# Nanobody swaps against a metal ABC transporter ATPase

The target is the metal ABC transporter ATPase from Paraburkholderia phenazinium, possibly a single domain of it.

Target sequence: MGIHMQITYVGFAGSAQIESAAAVQFVRLERFGHAIAGCHLAIEALRERPALLARVSAASADAIGGMFGPRLLFDARLDLIARDGDLVPVEHCMHADPNVAVRTAFDKAERQLECGAVGARH

Starting nanobody, numbered sequentially along the chain: QVQLVESGGGSVQAGGSLRLSCAASGSSLRVYVMGWYRQAPGKQRELVAAIFDTGFIFYADFVKGRFTISRDNAKNTVYLQMNSLKPEDTAVYYCKALAYSGDVSGSTYQYWGQGTQVTVSS

Here is the predicted structure of the unmutated complex.
């Protein structure tokens, strides 16, 4: 049963590399086509701020050590479209590397789907 | 907390039109999706349409071009223009908002309006 992904970029043009990484991650959700019809992935580029960076993972903190380059964070927001007619949000993820942000969002989505938690959440 | 105020419901003859509106207020949380659900007696609540802050719009298959969702970002208000109404569109229509804080890995919060009755007579 087929599922579809929509990708939207905010604050940057995207890239073929990010598209490919998202497509690879999307394959992980295909086995859940009985429960979901697709997903929407929004990737937003955010200007780096010290307080925002303190909230990112330890891997992002290591990337901050390269203080001489431009610093962007990427917020990957993933919403699943359930076949029963609901939107199921996945906890959003920020990272300095957009491929890591995307992979982490899909890790969370897969975990959520494996637990059978498809539906509205608080 | 996000508070949702719905309006525009009522009774109309088949083939008629109604416009629902829903204004979100009250919180510093970022409302990134607003949408409409409906629930007819004895049926499960179902998604009608949703609009994302990215501009992505989703419509349920049963809408078939009859309804249009739009958003006024300045007022944080979503609208549902319902045309060519049919008796099977009779339901309580609920506004829903998905919101999050500006956190790196914050939870997504879901908020519901109290609902507005739409009745379509033959």
């Amino acid at each position: 049963m087929g599922i579809h992904m929509q990708i939207t970029y905010v604050g940057f043009a995207g890239s073929a590399q990010i598209e490919s990484a998202a497509a690879v991650q999307f394959v992980r959700l295909e086995r859940f086509g009985h429960a979901i019809a697709g997903c929407h992935l929004a990737i937003e580029a955010l200007r780096e701020r010290p307080a925002l960076l303190a909230r990112v993972s330890a891997a992002s903190a290591d990337a901050i050590g390269g203080m001489f380059g431009p610093r962007l964070l990427f917020d990957a927001r993933l919403d699943l479209i359930a076949r029963d007619g609901d939107l199921v949000p996945v906890e959003h993820c920020m990272h300095a590397d957009p491929n890591v942000a995307v992979r982490t969002a899909f890790d969370k989505a897969e975990r959520q789907l494996e637990c059978g938690a498809v539906g509205a959440r608080h | 907390q996000v508070q949702l105020v719905e309006s525009g419901g009522g009774s109309v003859q088949a083939g008629g039109s109604l416009r629902l509106s829903c204004a979100a207020s009250g919180s510093s949380l970022r409302v990134y999706v607003m949408g409409w659900y409906r629930q007819a007696p004895g049926k499960q609540r179902e998604l009608v349409a949703a609009i994302f802050d990215t501009g992505f719009i989703f419509y349920a298959d049963f809408v078939k071009g009859r309804f249009t969702i739009s958003r006024d970002n300045a007022k944080n208000t979503v609208y549902l223009q319902m045309n060519s109404l049919k008796p099977e569109d009779t339901a309580v229509y609920y506004c829903k908002a998905l919101a999050y804080s500006g956190d790196v890995s914050g939870s997504t919060y879901q908020y519901w309006g109290q609902g507005t009755q739409v009745t379509v007579s033959s």

All structures and binding effects here are computed predictions, not experimental findings.

## Step 1: S101T, D103L, S105N, T108W

The predicted effect of S101T, D103L, S105N and T108W, all in CDR3, is strongly unfavorable. In the starting design, D103 forms a salt bridge with target R55, T108 rests on target P89, S105 grazes target H92 and S101 has no stable partner. The variant has no reliable pose. Lost charge or tryptophan's bulk could be responsible, but neither is isolated. The starting design remains the incumbent.

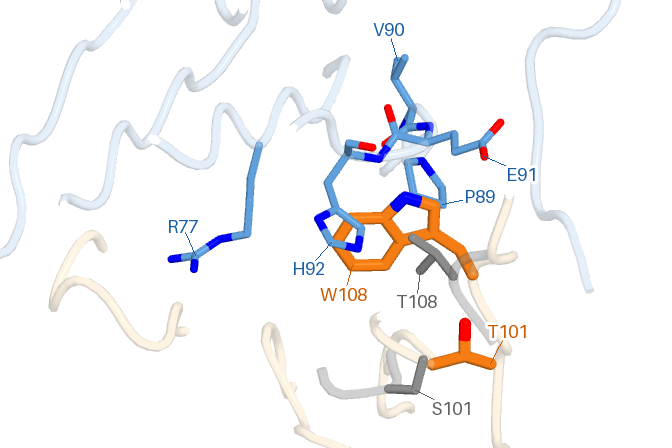
T108W and S101T overlaid on the earlier pose near target R77, P89 and H92, with old side chains gray, new ones orange and target residues blue. The close-ups each come from a single predicted structure, whose polar contacts are dashed; the description keeps to bonds found in a majority of the models.

## Step 2: S105M

If S105M is applied to CDR3, predicted binding stays about flat. Serine skims target H92, while methionine skims target R55. The longer side chain apparently finds nowhere to bury itself, and the swap is not kept.

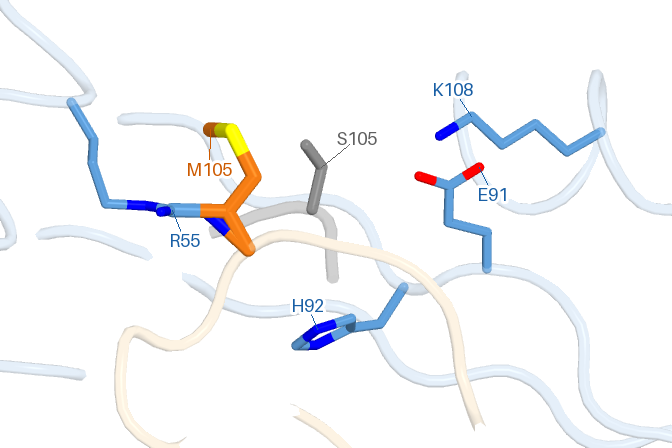
S105M near target R55, E91 and H92.

## Step 3: L98F

With L98F in CDR3, binding is expected to stay roughly level with the incumbent. Leucine lies against target P89, and the phenyl ring covers both P89 and L87. Binder T108 loses its own contact with P89, which may cancel the gain. Leucine stays.

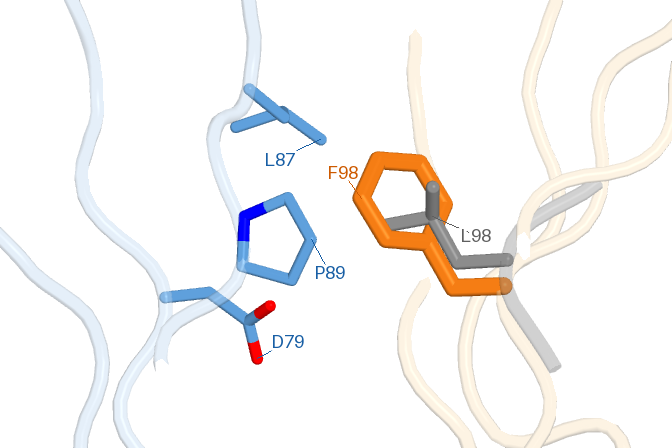
L98F beside target D79, L87 and P89.

## Step 4: V104G

Carrying V104G, the nanobody is predicted to bind far more readily. This CDR3 valine sits against target R55, V56 and M94, whereas glycine only brushes M94. However, Y32 in CDR1 gains packing against target D79 and H92, plus a hydrogen bond to H92. Glycine permits backbone angles that other residues resist, so it may let the loop settle and seat the binder better. This variant becomes the incumbent.

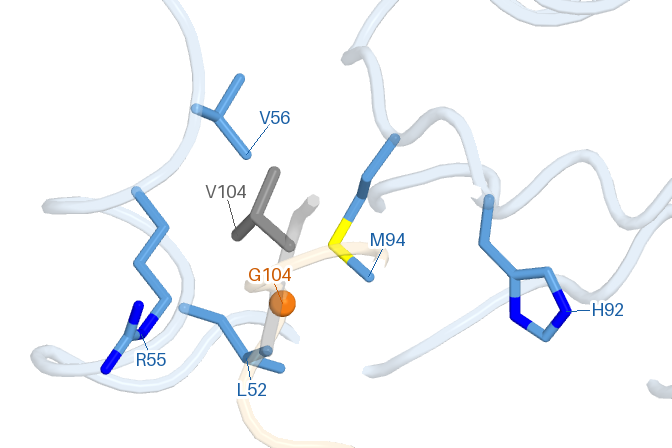
V104G near target R55, V56, H92 and M94.

## Step 5: K96L, L98G, D103Y, G106L

The CDR3 variant K96L, L98G, D103Y, G106L should bind much less tightly than the incumbent, the prediction says. Beforehand, K96 pairs with the charge of target D86 and hydrogen-bonds to the target L87 backbone. L98 covers target P89, G106 makes a backbone-to-backbone hydrogen bond with target H92, and D103 by now has no stable partner. No dependable pose emerges afterward. Several anchors change together, so none can be singled out, and all four swaps are dropped.

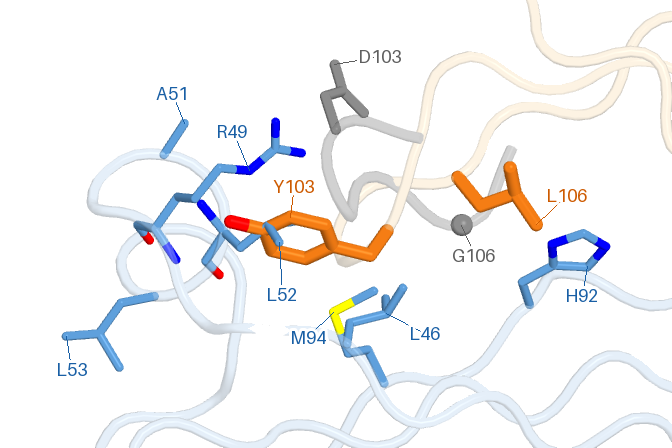
D103Y and G106L overlaid on the earlier pose near target R49, L52, H92 and M94.

## Step 6: D103S

The D103S variant is modelled to bind less tightly than the incumbent. Neither side chain holds a lasting target contact from this CDR3 position, yet binder Y32 and T108 both lose their hold on target H92. Aspartate may help shape the loop or offer general attraction to nearby target arginines. It stays.

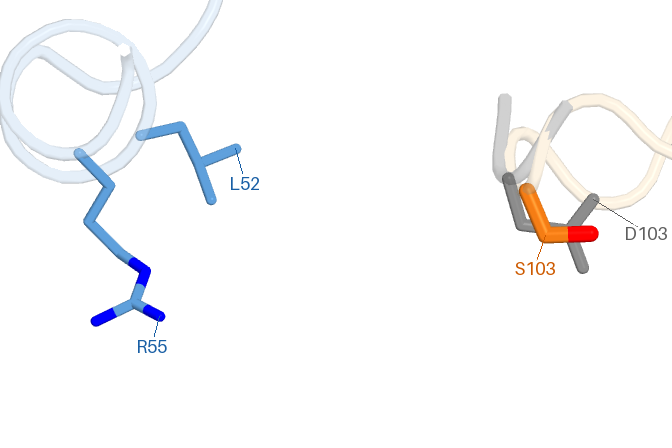
D103S near target L52 and R55.

## Step 7: G104A

The computed effect of G104A on binding is strongly unfavorable. Glycine's faint contact with target M94 disappears, as does packing between framework Q44 and target H122. These small losses hardly explain the drop. Since valine also fares much worse here, the loop probably needs glycine's flexibility or lack of bulk. Glycine is retained.

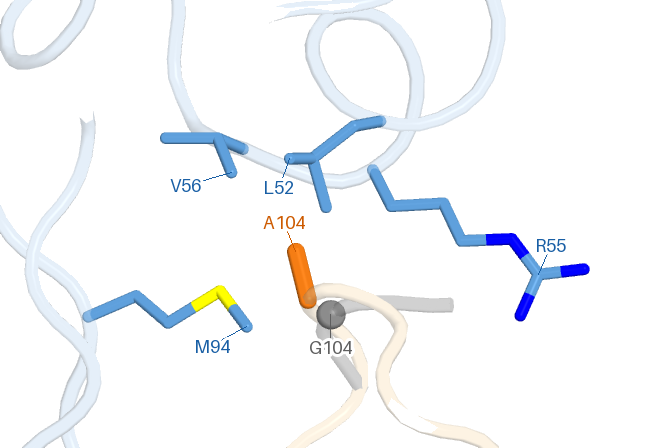
G104A near target R55, V56 and M94.

## Step 8: F52I

If F52I is applied to CDR2, predicted binding falls sharply. The phenyl ring lies across H40, D79 and L87 on the target's strands, and the isoleucine variant cannot be placed with confidence. Both residues are hydrophobic, which suggests that this surface needs the ring's broad, flat shape. F52 stays.

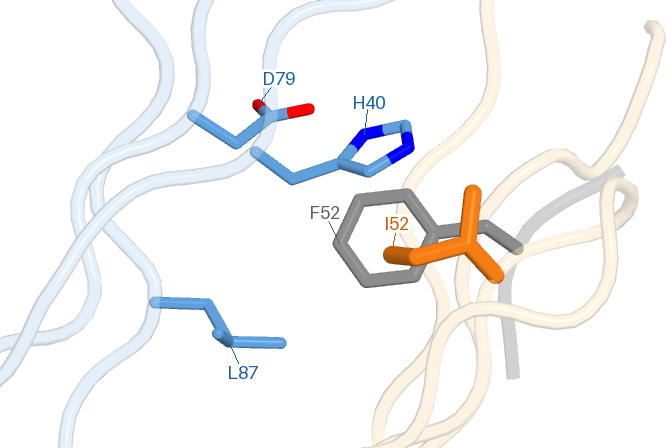
F52I against target H40, D79 and L87.

## Step 9: G102P

Once G102P is introduced, binding is expected to increase over the incumbent. Neither residue has a persistent target contact at this CDR3 position. Binder Q44 also leaves target H122, and binder Y100 loses its hydrogen bond to target R77, so contacts do not explain the gain. Proline restricts the backbone and may hold the loop in a useful shape. This is the new incumbent.

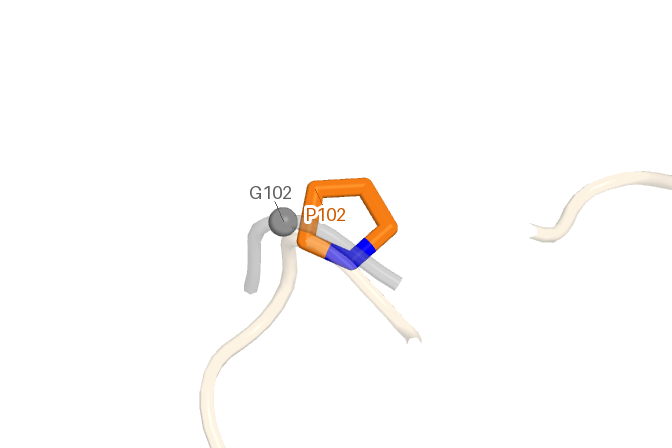
G102P, with no target residue close enough to draw.

## Step 10: R30H

With R30H in CDR1, the nanobody is predicted to bind far less readily. Arginine forms a salt bridge with target E44, despite the like charge of target R77 nearby. Histidine, shorter and mostly neutral, makes no stable contact. Binder Y32 also loses target H92, and framework L47 loses its packing on target D86. The salt bridge appears to steady the wider interface, and R30 stays.

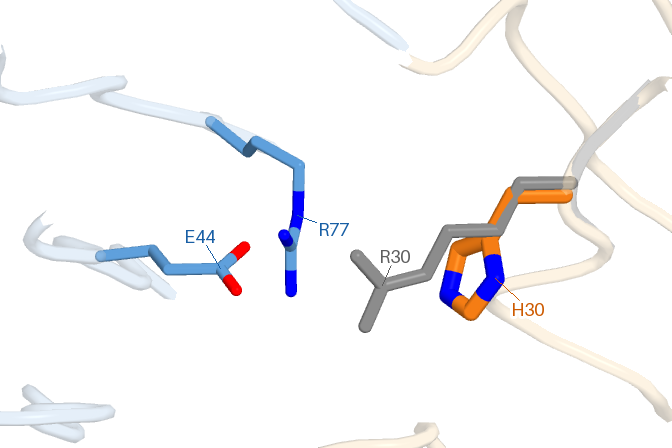
R30H near target E44 and R77.

## Step 11: G106K

The G106K variant is expected to bind much less tightly than the incumbent. Glycine's backbone hydrogen bond from CDR3 to target H92 gives way to a lysine that leans on target E91, close to the positive charge of target K108. Binder Y32 comes off target H92, and binder L98 comes off target P89. Repulsion and a disturbed backbone are both plausible causes. The swap is discarded.

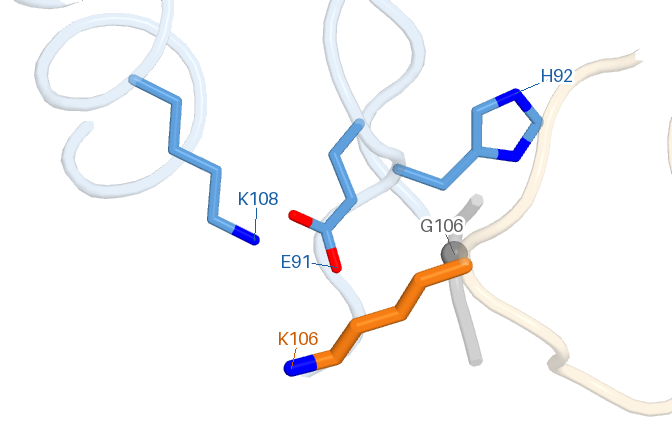
G106K among target E91, H92 and K108.

## Step 12: V33A, L98F, S107V, T108V

The variant with V33A, L98F, S107V and T108V is modelled to bind more tightly than the incumbent. In CDR1, A33 gives up valine's light touch on target L87. In CDR3, F98 extends leucine's packing from target P89 to L87, V107 grazes target E91 as serine does, and V108 keeps threonine's contacts with target P89 and H92.

Binder Y100 regains its hydrogen bond to target R77. Lost are the hydrogen bonds from binder Y32 to target H92 and from binder K96 to the target L87 backbone, along with binder D53's salt bridge to target R77. L98F alone is neutral in step 3, so it may benefit from its new neighbors, but no single swap can take the credit. All four enter the incumbent.

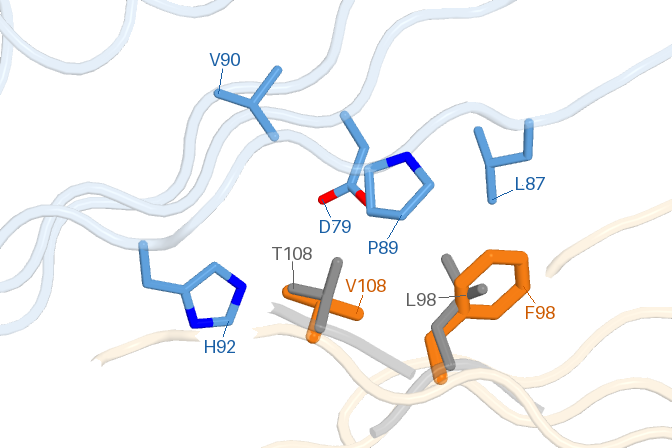
T108V and L98F near target L87, P89 and H92.

## Step 13: V108M

The predicted effect of V108M is strongly unfavorable. Methionine keeps valine's contacts with target P89 and H92 and adds E91. Binder L47 gains packing on target L87 and binder D53 regains its salt bridge with target R77, but binder Y32 slips off target H92. The long side chain may crowd a site suited to compact threonine or valine. V108 stays.

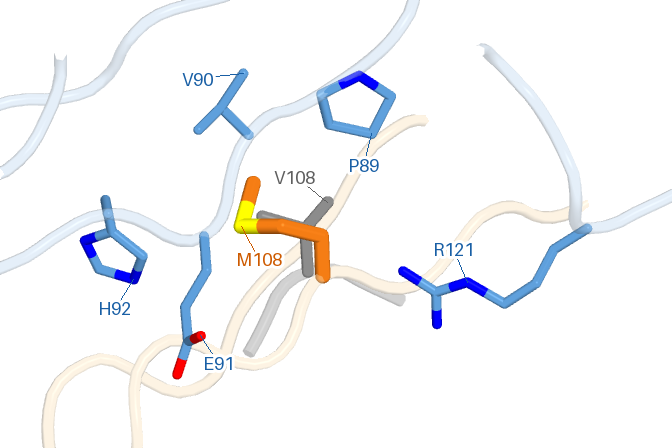
V108M beside target P89, E91 and H92.

## Step 14: F98I

If F98I is applied, computed binding drops steeply. Both side chains contact target L87 and P89. Binder D53 regains target R77, but binder T54 loses a hydrogen bond to target H40 and binder D103 loses a salt bridge that the incumbent makes with target R49. Leucine is tolerated here in earlier designs, so isoleucine's branching next to the backbone may be the problem. F98 stays.

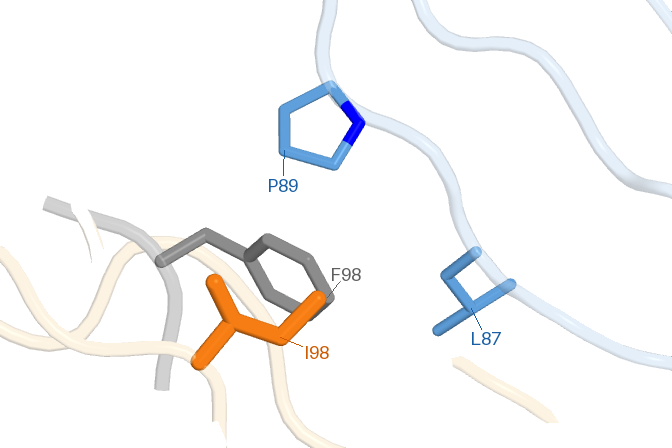
F98I against target L87 and P89.

## Step 15: P102Y, G104Y, S105H, V108N

With P102Y, G104Y, S105H and V108N in CDR3, binding is expected to fall far below the incumbent's. Y102 meets target L46, replacing proline's faint contacts, in this incumbent, with target L52 and R55. Y104 loses glycine's backbone hydrogen bond to target R55, and position 105 shifts its light touch from target R55 to E91. N108 still rests on target P89 and hydrogen-bonds to target H92 and the V90 backbone.

Binder D53 regains target R77, while binder Y32 and D103 lose target H92 and R49, respectively. Replacing G104 is a likely contributor, given step 7, but is not isolated. Nothing is kept.

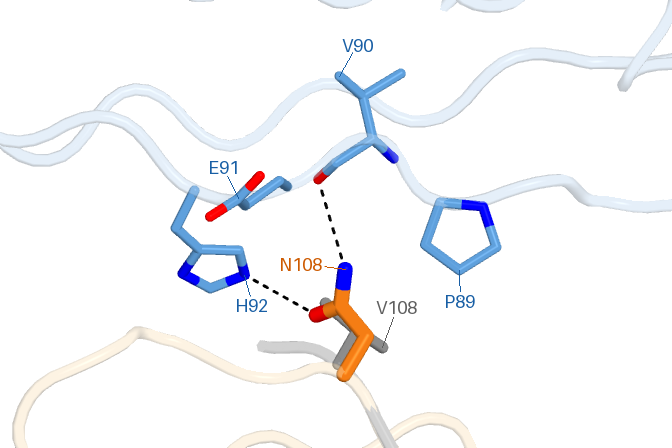
V108N near target P89, V90 and H92.

## Step 16: V107Y

The V107Y variant is predicted to bind about as well as the incumbent. Both residues only skim target E91, suggesting that this CDR3 side chain points mostly into solvent. Valine stays.

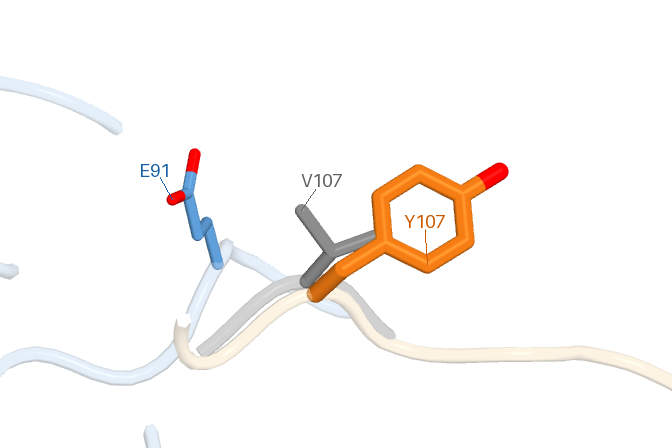
V107Y near target E91.

## Step 17: F52A, F56S, Y100L, V108P

The variant with F52A, F56S, Y100L and V108P is modelled to bind far less tightly than the incumbent. Beforehand, F52 covers target H40, D79 and L87, and F56, also in CDR2, covers target Q6, H40 and I81. In CDR3, Y100 packs against target R77 and H92 and hydrogen-bonds to R77, while V108 contacts target P89 and H92. The variant has no credible pose. Removing three rings probably strips away much of the binding surface, though individual effects cannot be separated. The incumbent stands.

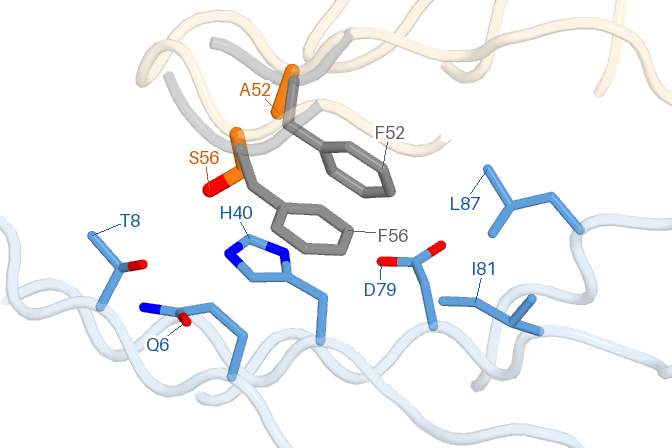
F52A and F56S overlaid on the earlier pose near target Q6, H40, D79, I81 and L87.

## The final design

The best design comes from step 12 and carries V33A, L98F, G102P, V104G, S107V and T108V. It is predicted to bind far better than the start, with a confidently modelled interface.

Final sequence: QVQLVESGGGSVQAGGSLRLSCAASGSSLRVYAMGWYRQAPGKQRELVAAIFDTGFIFYADFVKGRFTISRDNAKNTVYLQMNSLKPEDTAVYYCKAFAYSPDGSGVVYQYWGQGTQVTVSS

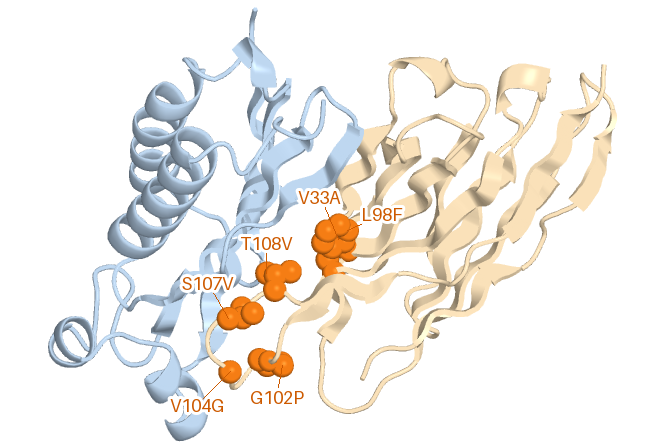
The final complex, with the target pale blue, the binder pale orange and side chains that differ from the start as orange spheres.

## What this target wants

The predictions favor aromatic rings against the target's strands: binder F52 over target H40, D79 and L87, flanked by binder F56 and F58, with binder F98 on target L87 and P89. Binder Y32 and Y100 combine packing on target H92 with hydrogen bonds to target D79 and R77, respectively. Binder R30 supplies a long, positive side chain for target E44. Binder Y37 and T54 hydrogen-bond to target D86 and H40, though neither is tested by a swap.

In CDR3, the predictions favor proline at 102, aspartate at 103, glycine at 104 and 106, and a compact residue such as valine at 108. Positions 105 and 107 tolerate the larger side chains tried singly, without gain. They disfavor isoleucine at 52 or 98, histidine at 30, lysine at 106, methionine at 108 and even a methyl group at 104. In these models, loop shape appears to matter more than adding contacts.